# An antibody Fv on the ribonuclease P protein of Rickettsia peacockii

The antibody covers a mostly helical surface near the C-terminus of the *Rickettsia peacockii* ribonuclease P protein component. There an exposed tyrosine and leucine lie among polar and positively charged side chains.

Target sequence: MSITSLKNQKEFELINKLGKKLHERYFILVIATKLPKIFLESKYNTFLGIKVSRKLSKKAVVRNKIKRRIRHLIRIIVSDSSFKAIKFAMIIIPRKGFEEINFSHLNYELSKVILRNM

Starting Fv: VH: QVQLVQSGAEVKKPGASVKVSCKASGYIDDDDFINWVRQATGQGLEWMGWMFLDNGKAGYAQKFQGRVTMTRNTSISTAYMELSSLRSEDTAVYYCARLSEGDIPKREKDEDVWGQGTTVTVSS VL: QSVLTQPPSVSAAPGQKVTISCSGSSSEFLDNPFYWYQQLPGTAPKLLIYSDSKRPSGIPDRFSGSKSGTSATLGITGLQTGDEADYYCGTNPGGRLLGYVFGGGTKLTVL

This is the structural model for those sequences.
Amino acid sequence: MSITSLKNQKEFELINKLGKKLHERYFILVIATKLPKIFLESKYNTFLGIKVSRKLSKKAVVRNKIKRRIRHLIRIIVSDSSFKAIKFAMIIIPRKGFEEINFSHLNYELSKVILRNM
Amino acid sequence: QVQLVQSGAEVKKPGASVKVSCKASGYIDDDDFINWVRQATGQGLEWMGWMFLDNGKAGYAQKFQGRVTMTRNTSISTAYMELSSLRSEDTAVYYCARLSEGDIPKREKDEDVWGQGTTVTVSS
Amino acid sequence: QSVLTQPPSVSAAPGQKVTISCSGSSSEFLDNPFYWYQQLPGTAPKLLIYSDSKRPSGIPDRFSGSKSGTSATLGITGLQTGDEADYYCGTNPGGRLLGYVFGGGTKLTVL
């Protein structure tokens, strides 16, 4: 199955406008299930944007490590059979404390929010 | 206090299907999952899948993918597990359960709830 | 296929201590919480330990849990004849949060 990144600022703006914004303890999630043509024509099922604030860390290497961790986590979550038939896009914005929480706890929280809002 | 009460024992022939019900008495949160676990006589526990009460979405263990369907009817607080193309190896006690969700700060309940079990016998 | 390995049986006298091991076969069990269940004869399983070492309300402190890497241990002190049961470990394999794998179970005999 297939996950890809949002490619540019226009795609971020589009999903941010169309998506439902969900404020959680460790992250903000914007999720869109009714997608414009540019996503429907793609071979990918999941479109992921990640915004890591400089307030979270001023070091680019740290922000990129957080981004890689989030991509890995989302890939695990969407590999479950309950997601395979559905196209959706999301933007994840980690909040203060994100880097400190237990991986399985974060996985559970993200999975549940995604399951509820698709 | 929630209890999970399951339907009665079933005897089936190979190739048939069985549908086991699991009715919640008392309050159960729509934010919970119902899991199904089976146990053959003298054997260990085998997880079959989960079903999310909020919207009925389910995920299945790979071994059962294609043969199992988990559903619910929220108006009567009942979950269902249907297993098709039964074989003698499917003879087991089938449990529904609300399993522990790990160390989740939002939930104060730290215990699971299991149904009493439903014996399914598959014999020719 | 991910496997949790438990000894098939353990035994000890009343009042003694016993430990039951649960070993994950794969690094995919790293960072996953472990659970322990007690199953008395003819009954449904009952949660003893969650999140590696925490006890649900009503579980006495003579039951303890610990984890090291992909392995977990259940400890039982002050053994009673009523502790004679099958014990299962469980966890969430492969980073999948909502899936479960159970160990093969350990029969505890109190002699």
């Amino acid at each position: 199955m297939s996950i890809t990144s949002l490619k540019n600022q226009k795609e971020f703006e589009l999903i941010n406008k169309l998506g439902k914004k969900l404020h959680e303890r460790y992250f903000i999630l914007v999720i869109a299930t009714k997608l414009p043509k540019i996503f429907l024509e793609s071979k990918y099922n999941t479109f992921l944007g990640i915004k890591v604030s400089r307030k979270l860390s001023k070091k680019a290497v740290v922000r990129n490590k957080i981004k890689r961790r989030i991509r890995h986590l989302i890939r695990i979550i969407v590999s479950d059979s309950s997601f395979k038939a559905i196209k959706f896009a999301m933007i994840i914005i980690p909040r203060k404390g994100f880097e400190e929480i237990n991986f399985s706890h974060l996985n559970y929280e993200l999975s549940k929010v995604i399951l509820r809002n698709m | 206090q929630v209890q999970l009460v399951q339907s009665g024992a079933e005897v089936k022939k190979p190739g048939a299907s069985v549908k086991v019900s699991c009715k919640a008495s008392g309050y159960i949160d729509d934010d919970d999952f119902i899991n199904w676990v089976r146990q053959a006589t003298g054997q260990g526990l085998e997880w079959m899948g989960w079903m999310f009460l909020d919207n009925g979405k389910a995920g299945y263990a790979q071994k059962f993918q294609g043969r199992v369907t988990m559903t619910r009817n929220t108006s009567i607080s009942t979950a269902y597990m249907e297993l098709s193309s039964l074989r003698s190896e499917d003879t087991a006690v089938y449990y529904c359960a609300r399993l522990s969700e790990g160390d989740i700060p939002k939930r104060e309940k730290d215990e699971d709830v299991w149904g009493q079990g439903t014996t399914v016998t598959v014999s020719s | 296929q991910s496997v949790l390995t438990q000894p098939p049986s353990v035994s000890a006298a009343p009042g003694q201590k016993v430990t039951i091991s649960c070993s994950g076969s794969s690094s995919e069990f790293l960072d996953n919480p472990f659970y322990w269940y007690q199953q008395l004869p003819g009954t449904a399983p009952k949660l003893l330990i969650y999140s590696d070492s925490k006890r649900p309300s009503g579980i006495p402190d003579r039951f303890s849990g610990s984890k090291s890497g992909t392995s977990a241990t259940l400890g039982i002190t002050g053994l009673q004849t009523g502790d004679e049961a099958d014990y299962y470990c469980g966890t969430n394999p492969g980073g999948r949060l909502l899936g479960y794998v159970f160990g093969g179970g350990t029969k505890l005999t109190v002699l």

Numbering is sequential along each chain. All structures and binding effects are computed and would need confirming by experiment. Each candidate derives from the template, the best design so far.

## Around target Tyr108

The first candidate has valine in place of both heavy Trp50, which rests on target Leu115, and heavy Ile104, which touches target His105 and Tyr108. Relative to the template, it is predicted to be a far poorer binder. No reliable pose emerges; the smaller side chains may leave too little hydrophobic contact.

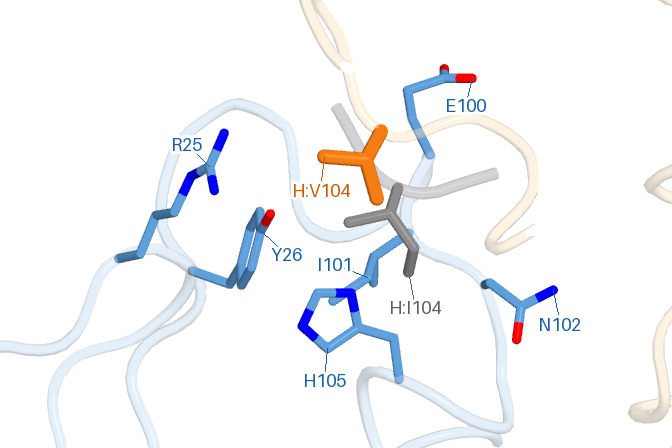
Heavy Ile104 (gray) and its valine replacement (orange) near target Asn102 and His105 (blue), with the template overlaid on the new pose. These views use one predicted model apiece and draw its polar contacts as dashes; the text goes by what most predictions agree on, which may be fewer bonds.

Proline goes in place of heavy Asp103, which grazes target His105, and valine in place of light Leu97, which touches target Tyr108 and Ser111. With these mutations, the modelled antibody appears to bind more tightly and becomes the template. Both new residues meet target Ser104 and Tyr108, the proline also reaching His105 and the valine Asn107. Compact nonpolar side chains probably fit this helix face closely.

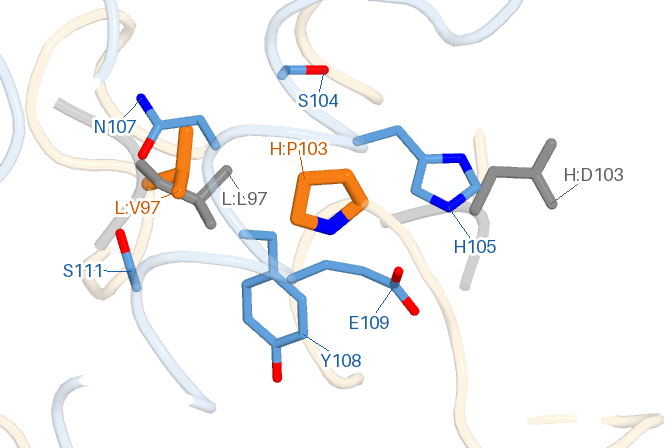
Mutations to heavy Pro103 and light Val97, with target Ser104, His105, Asn107 and Tyr108.

Alanine stands in place of light Asn32, which brushes target Ser104, and leucine in place of light Gly94, which has no steady contact. Under this pair, predicted affinity goes down. The leucine reaches target Phe103 and Asn107, but light Val97 leaves target Tyr108, a loss that may outweigh the gain.

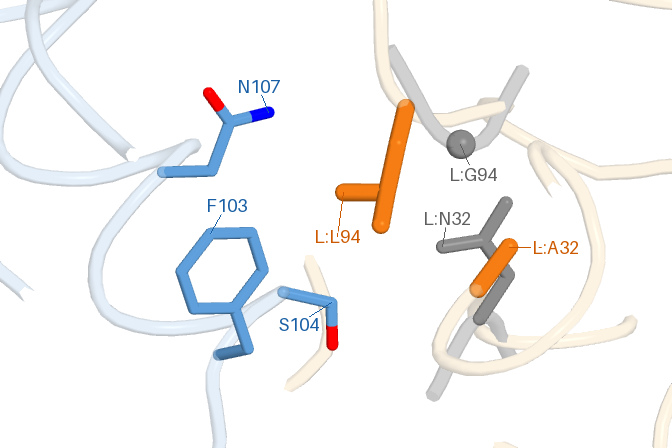
Mutations to light Ala32 and Leu94, with target Phe103, Ser104 and Asn107.

## The polar contacts along the helix

Proline takes the place of heavy Glu101, which touches target Tyr108 and pairs with Lys112, and leucine that of light Pro33, which grazes target Ser104. Assessed for binding, this candidate is predicted to hold less strongly than the template. The proline keeps target Tyr108 and the leucine finds Asn102 and His105, but the pose shifts and the salt bridge disappears, either of which could explain the decline.

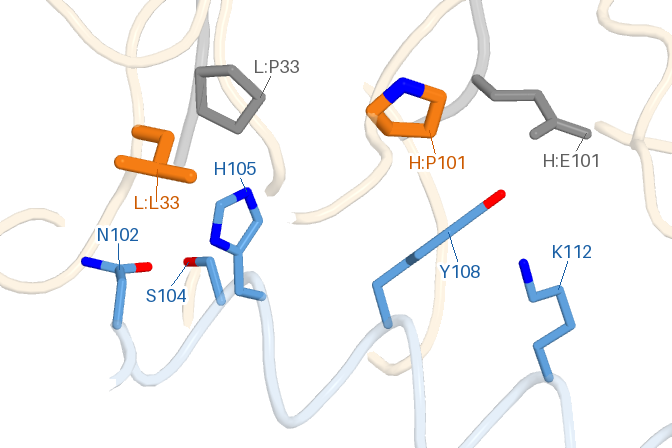
Mutations to heavy Pro101 and light Leu33, with target Asn102, His105, Tyr108 and Lys112.

Aspartate goes in place of heavy Asn55, which hydrogen-bonds to the backbone of target Leu115, and phenylalanine in place of heavy Glu101, the partner of target Lys112. As a result, computed affinity decreases sharply. The antibody cannot be placed with confidence, perhaps because aspartate lacks the amide's hydrogen-bond donor and phenylalanine cannot form a salt bridge.

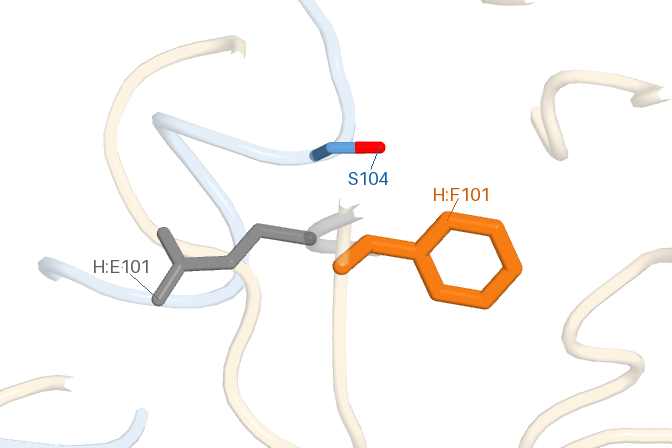
Mutation to heavy Phe101 near target Ser104, with the template overlaid on the new pose.

Glutamine stands in place of heavy Pro103, which lies against target Ser104, His105 and Tyr108, and serine in place of light Asp31, whose backbone bonds to target Ser104. Introduced into the template, they produce a large predicted loss in binding. No dependable pose results; losing the proline ring may loosen the heavy loop.

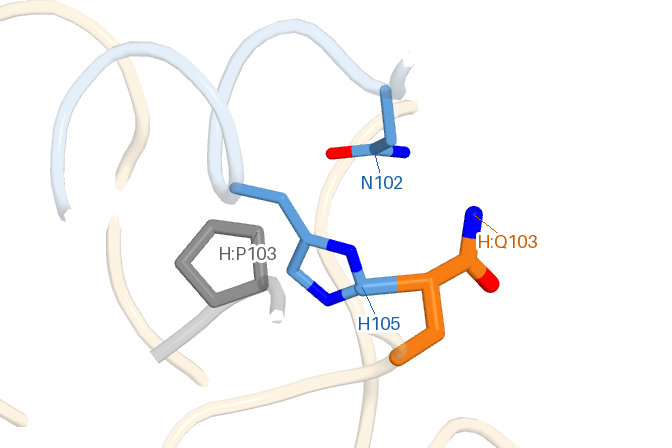
Mutation to heavy Gln103 near target Asn102 and His105, with the template overlaid on the new pose.

## The edge at target Ile76 and Asp80

Glycine takes the place of heavy Ile104, which touches target His105, and asparagine that of light Arg96, which forms a salt bridge with target Asp80. Relative to the template, the pair makes a slightly better predicted binder and is carried forward. The asparagine lies against Asp80 and hydrogen-bonds to it, while the glycine scarcely meets His105. Apparently neither the old bulk nor the old charge is essential.

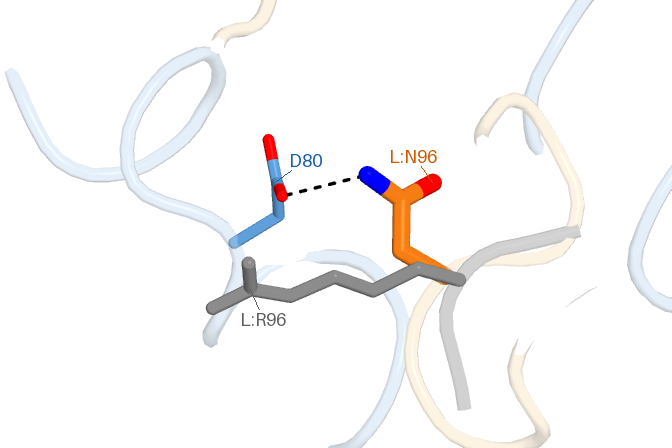
Mutation to light Asn96, with target Asp80.

Alanine goes in place of heavy Lys57, which rests on target Leu115 and Met118, and aspartate in place of light Asn96, the partner of target Asp80. With these mutations, the modelled antibody appears to bind far less tightly. Its pose is uncertain, but repulsion between the aspartates and loss of the lysine's packing are both plausible causes.

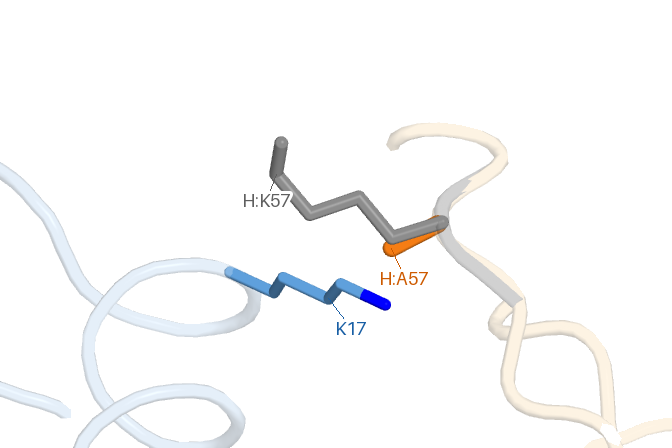
Mutation to heavy Ala57 near target Lys17, with the template overlaid on the new pose.

Leucine returns, now alone, in place of light Gly94, which grazes target Ile76 and Asn107. Under this mutation, predicted affinity goes up slightly, giving a new template. The leucine meets target Ile76 and Phe103, probably covering a hydrophobic patch, and its backbone bonds to Asn107. The earlier setback may therefore reflect light Ala32 or the different template.

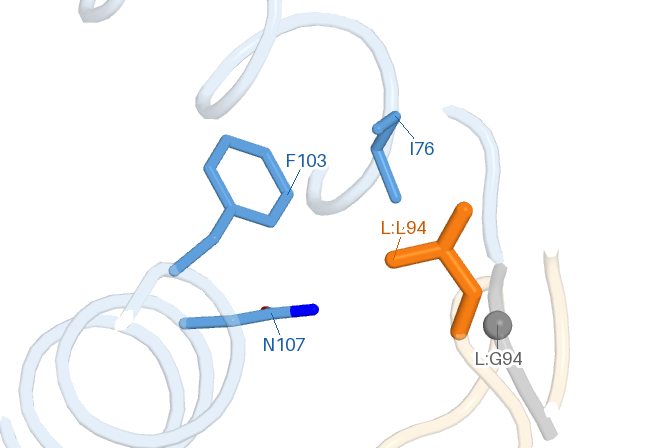
Mutation to light Leu94, with target Ile76, Phe103 and Asn107.

## From target Tyr108 to Arg116

Alanine again stands in place of heavy Lys57, which touches target Leu115, now with proline in place of light Val97, which touches target Asn107 and Tyr108. Assessed for binding, the candidate is expected to hold far less strongly than the template. The proline keeps both contacts, whereas the alanine hardly reaches Leu115. Lost packing may be responsible, though proline could also strain its loop.

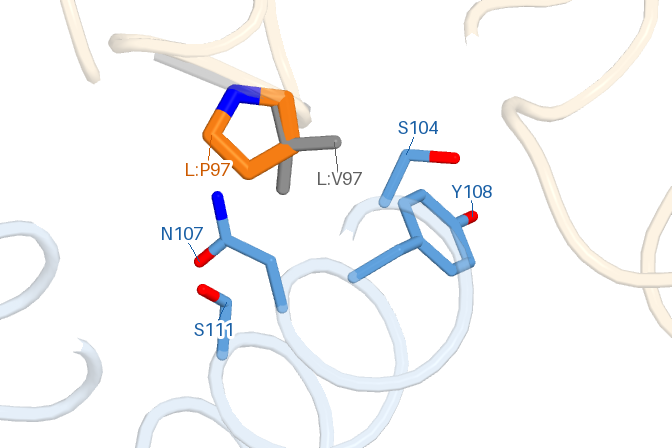
Mutation to light Pro97, with target Ser104, Asn107, Tyr108 and Ser111.

Tryptophan goes in place of heavy Asp31, which forms salt bridges with target Lys112 and Arg116, and arginine in place of light Asn96, now only brushing target Asp80. As a result, predicted affinity decreases steeply. The arginine regains its bridge to Asp80, and the tryptophan lies on target Lys112, Val113 and Arg116. Its bulk is probably a poor substitute for a complementary charge, and heavy Pro103 and light Leu94 also lose contacts.

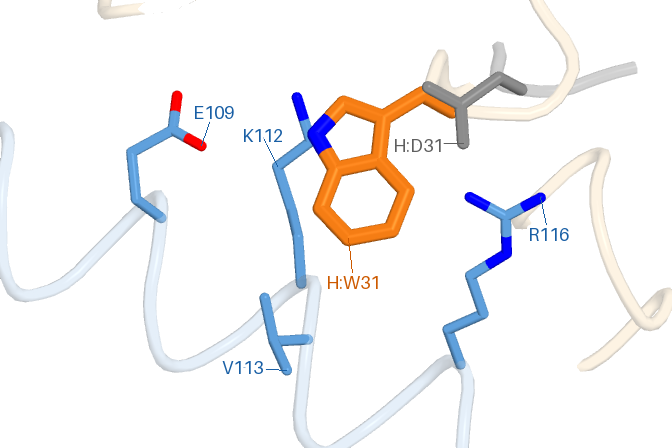
Mutation to heavy Trp31, with target Lys112, Val113 and Arg116.

Methionine takes the place of heavy Phe33, which covers target Lys112 and Leu115, and alanine that of heavy Pro105, which touches target Glu109. Introduced into the template, they produce a large loss in computed binding. The alanine's backbone bonds to Glu109, but the methionine merely grazes target Tyr108, the pose shifts, and heavy Asn55 and Lys57 release target Leu115. Either lost ring may have helped seat the antibody.

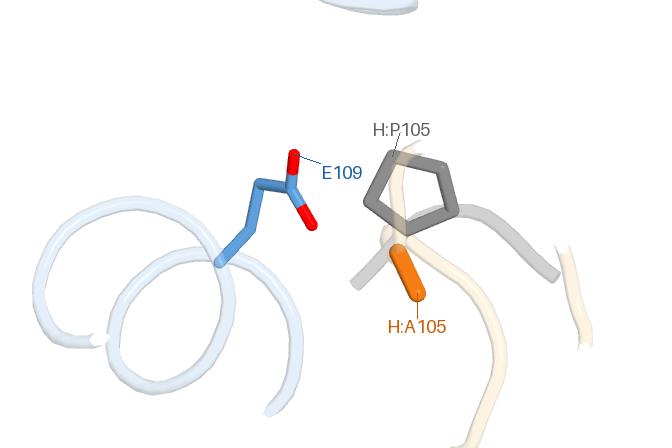
Mutation to heavy Ala105 near target Glu109, with the template overlaid on the new pose.

Methionine stands in place of heavy Lys57, beside target Leu115, and serine in place of heavy Pro103, which contacts target Ser104, His105 and Tyr108. Relative to the template, this makes a far poorer predicted binder. The methionine covers target Leu115 and Met118, while the serine bonds to Ser104 but misses Tyr108. The light chain also loses backbone bonds to target Ser104 and Asn107, suggesting a wider disturbance.

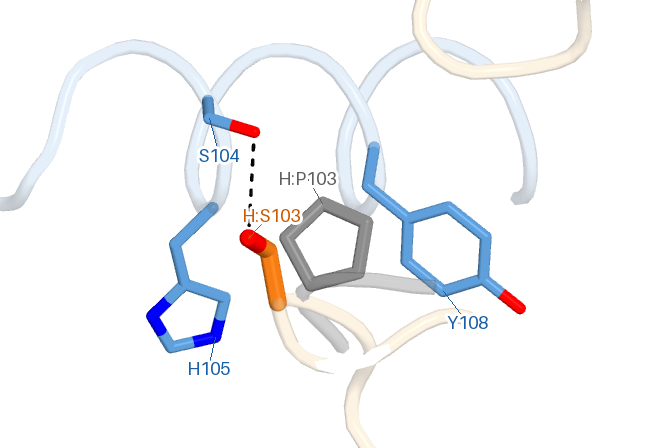
Mutation to heavy Ser103, with target Ser104, His105 and Tyr108.

Glutamine goes in place of heavy Phe52, which spans target Lys112, Leu115 and Arg116, and tyrosine in place of heavy Lys57, also on Leu115. With both, the modelled antibody appears to bind far less tightly. No trustworthy pose is found; a polar amide or a bulky new ring may disrupt the cluster around Leu115.

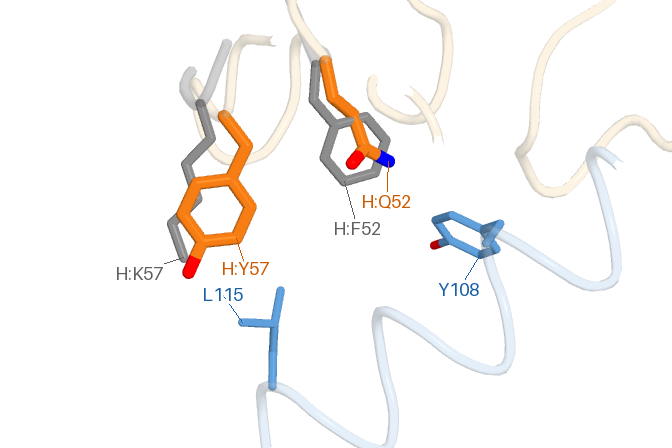
Mutations to heavy Gln52 and Tyr57 near target Tyr108 and Leu115, with the template overlaid on the new pose.

## The whole interface

The best design carries heavy Pro103 and Gly104 with light Leu94, Asn96 and Val97. It is predicted to bind far better than the starting Fv, with moderate confidence in the modelled interface.

Final Fv: VH: QVQLVQSGAEVKKPGASVKVSCKASGYIDDDDFINWVRQATGQGLEWMGWMFLDNGKAGYAQKFQGRVTMTRNTSISTAYMELSSLRSEDTAVYYCARLSEGPGPKREKDEDVWGQGTTVTVSS VL: QSVLTQPPSVSAAPGQKVTISCSGSSSEFLDNPFYWYQQLPGTAPKLLIYSDSKRPSGIPDRFSGSKSGTSATLGITGLQTGDEADYYCGTNPLGNVLGYVFGGGTKLTVL

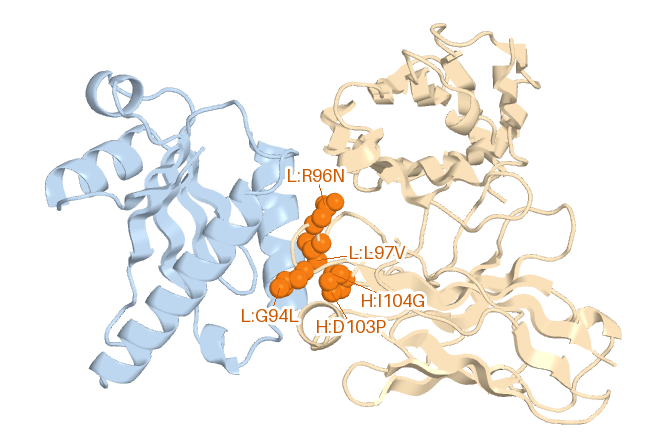
The final complex, with the target pale blue, the antibody pale orange and mutated side chains as orange spheres.

The predictions favor aromatic rings at heavy 33, 50 and 52 around target Leu115, supported by heavy Asn55 and Lys57, and an acid at heavy 31 facing target Lys112 and Arg116. Target Tyr108 suits nonpolar partners: heavy Pro103, light Val97 and light Leu98. Light Leu94 adds a little against target Ile76 and Phe103, and a neutral amide at light 96 suffices beside target Asp80.

They disfavor removing those rings, replacing heavy Asp31, Lys57, Glu101 or Pro103, and setting an acid against target Asp80. Each of these cautions rests on paired mutations, so the share of any single position remains an inference.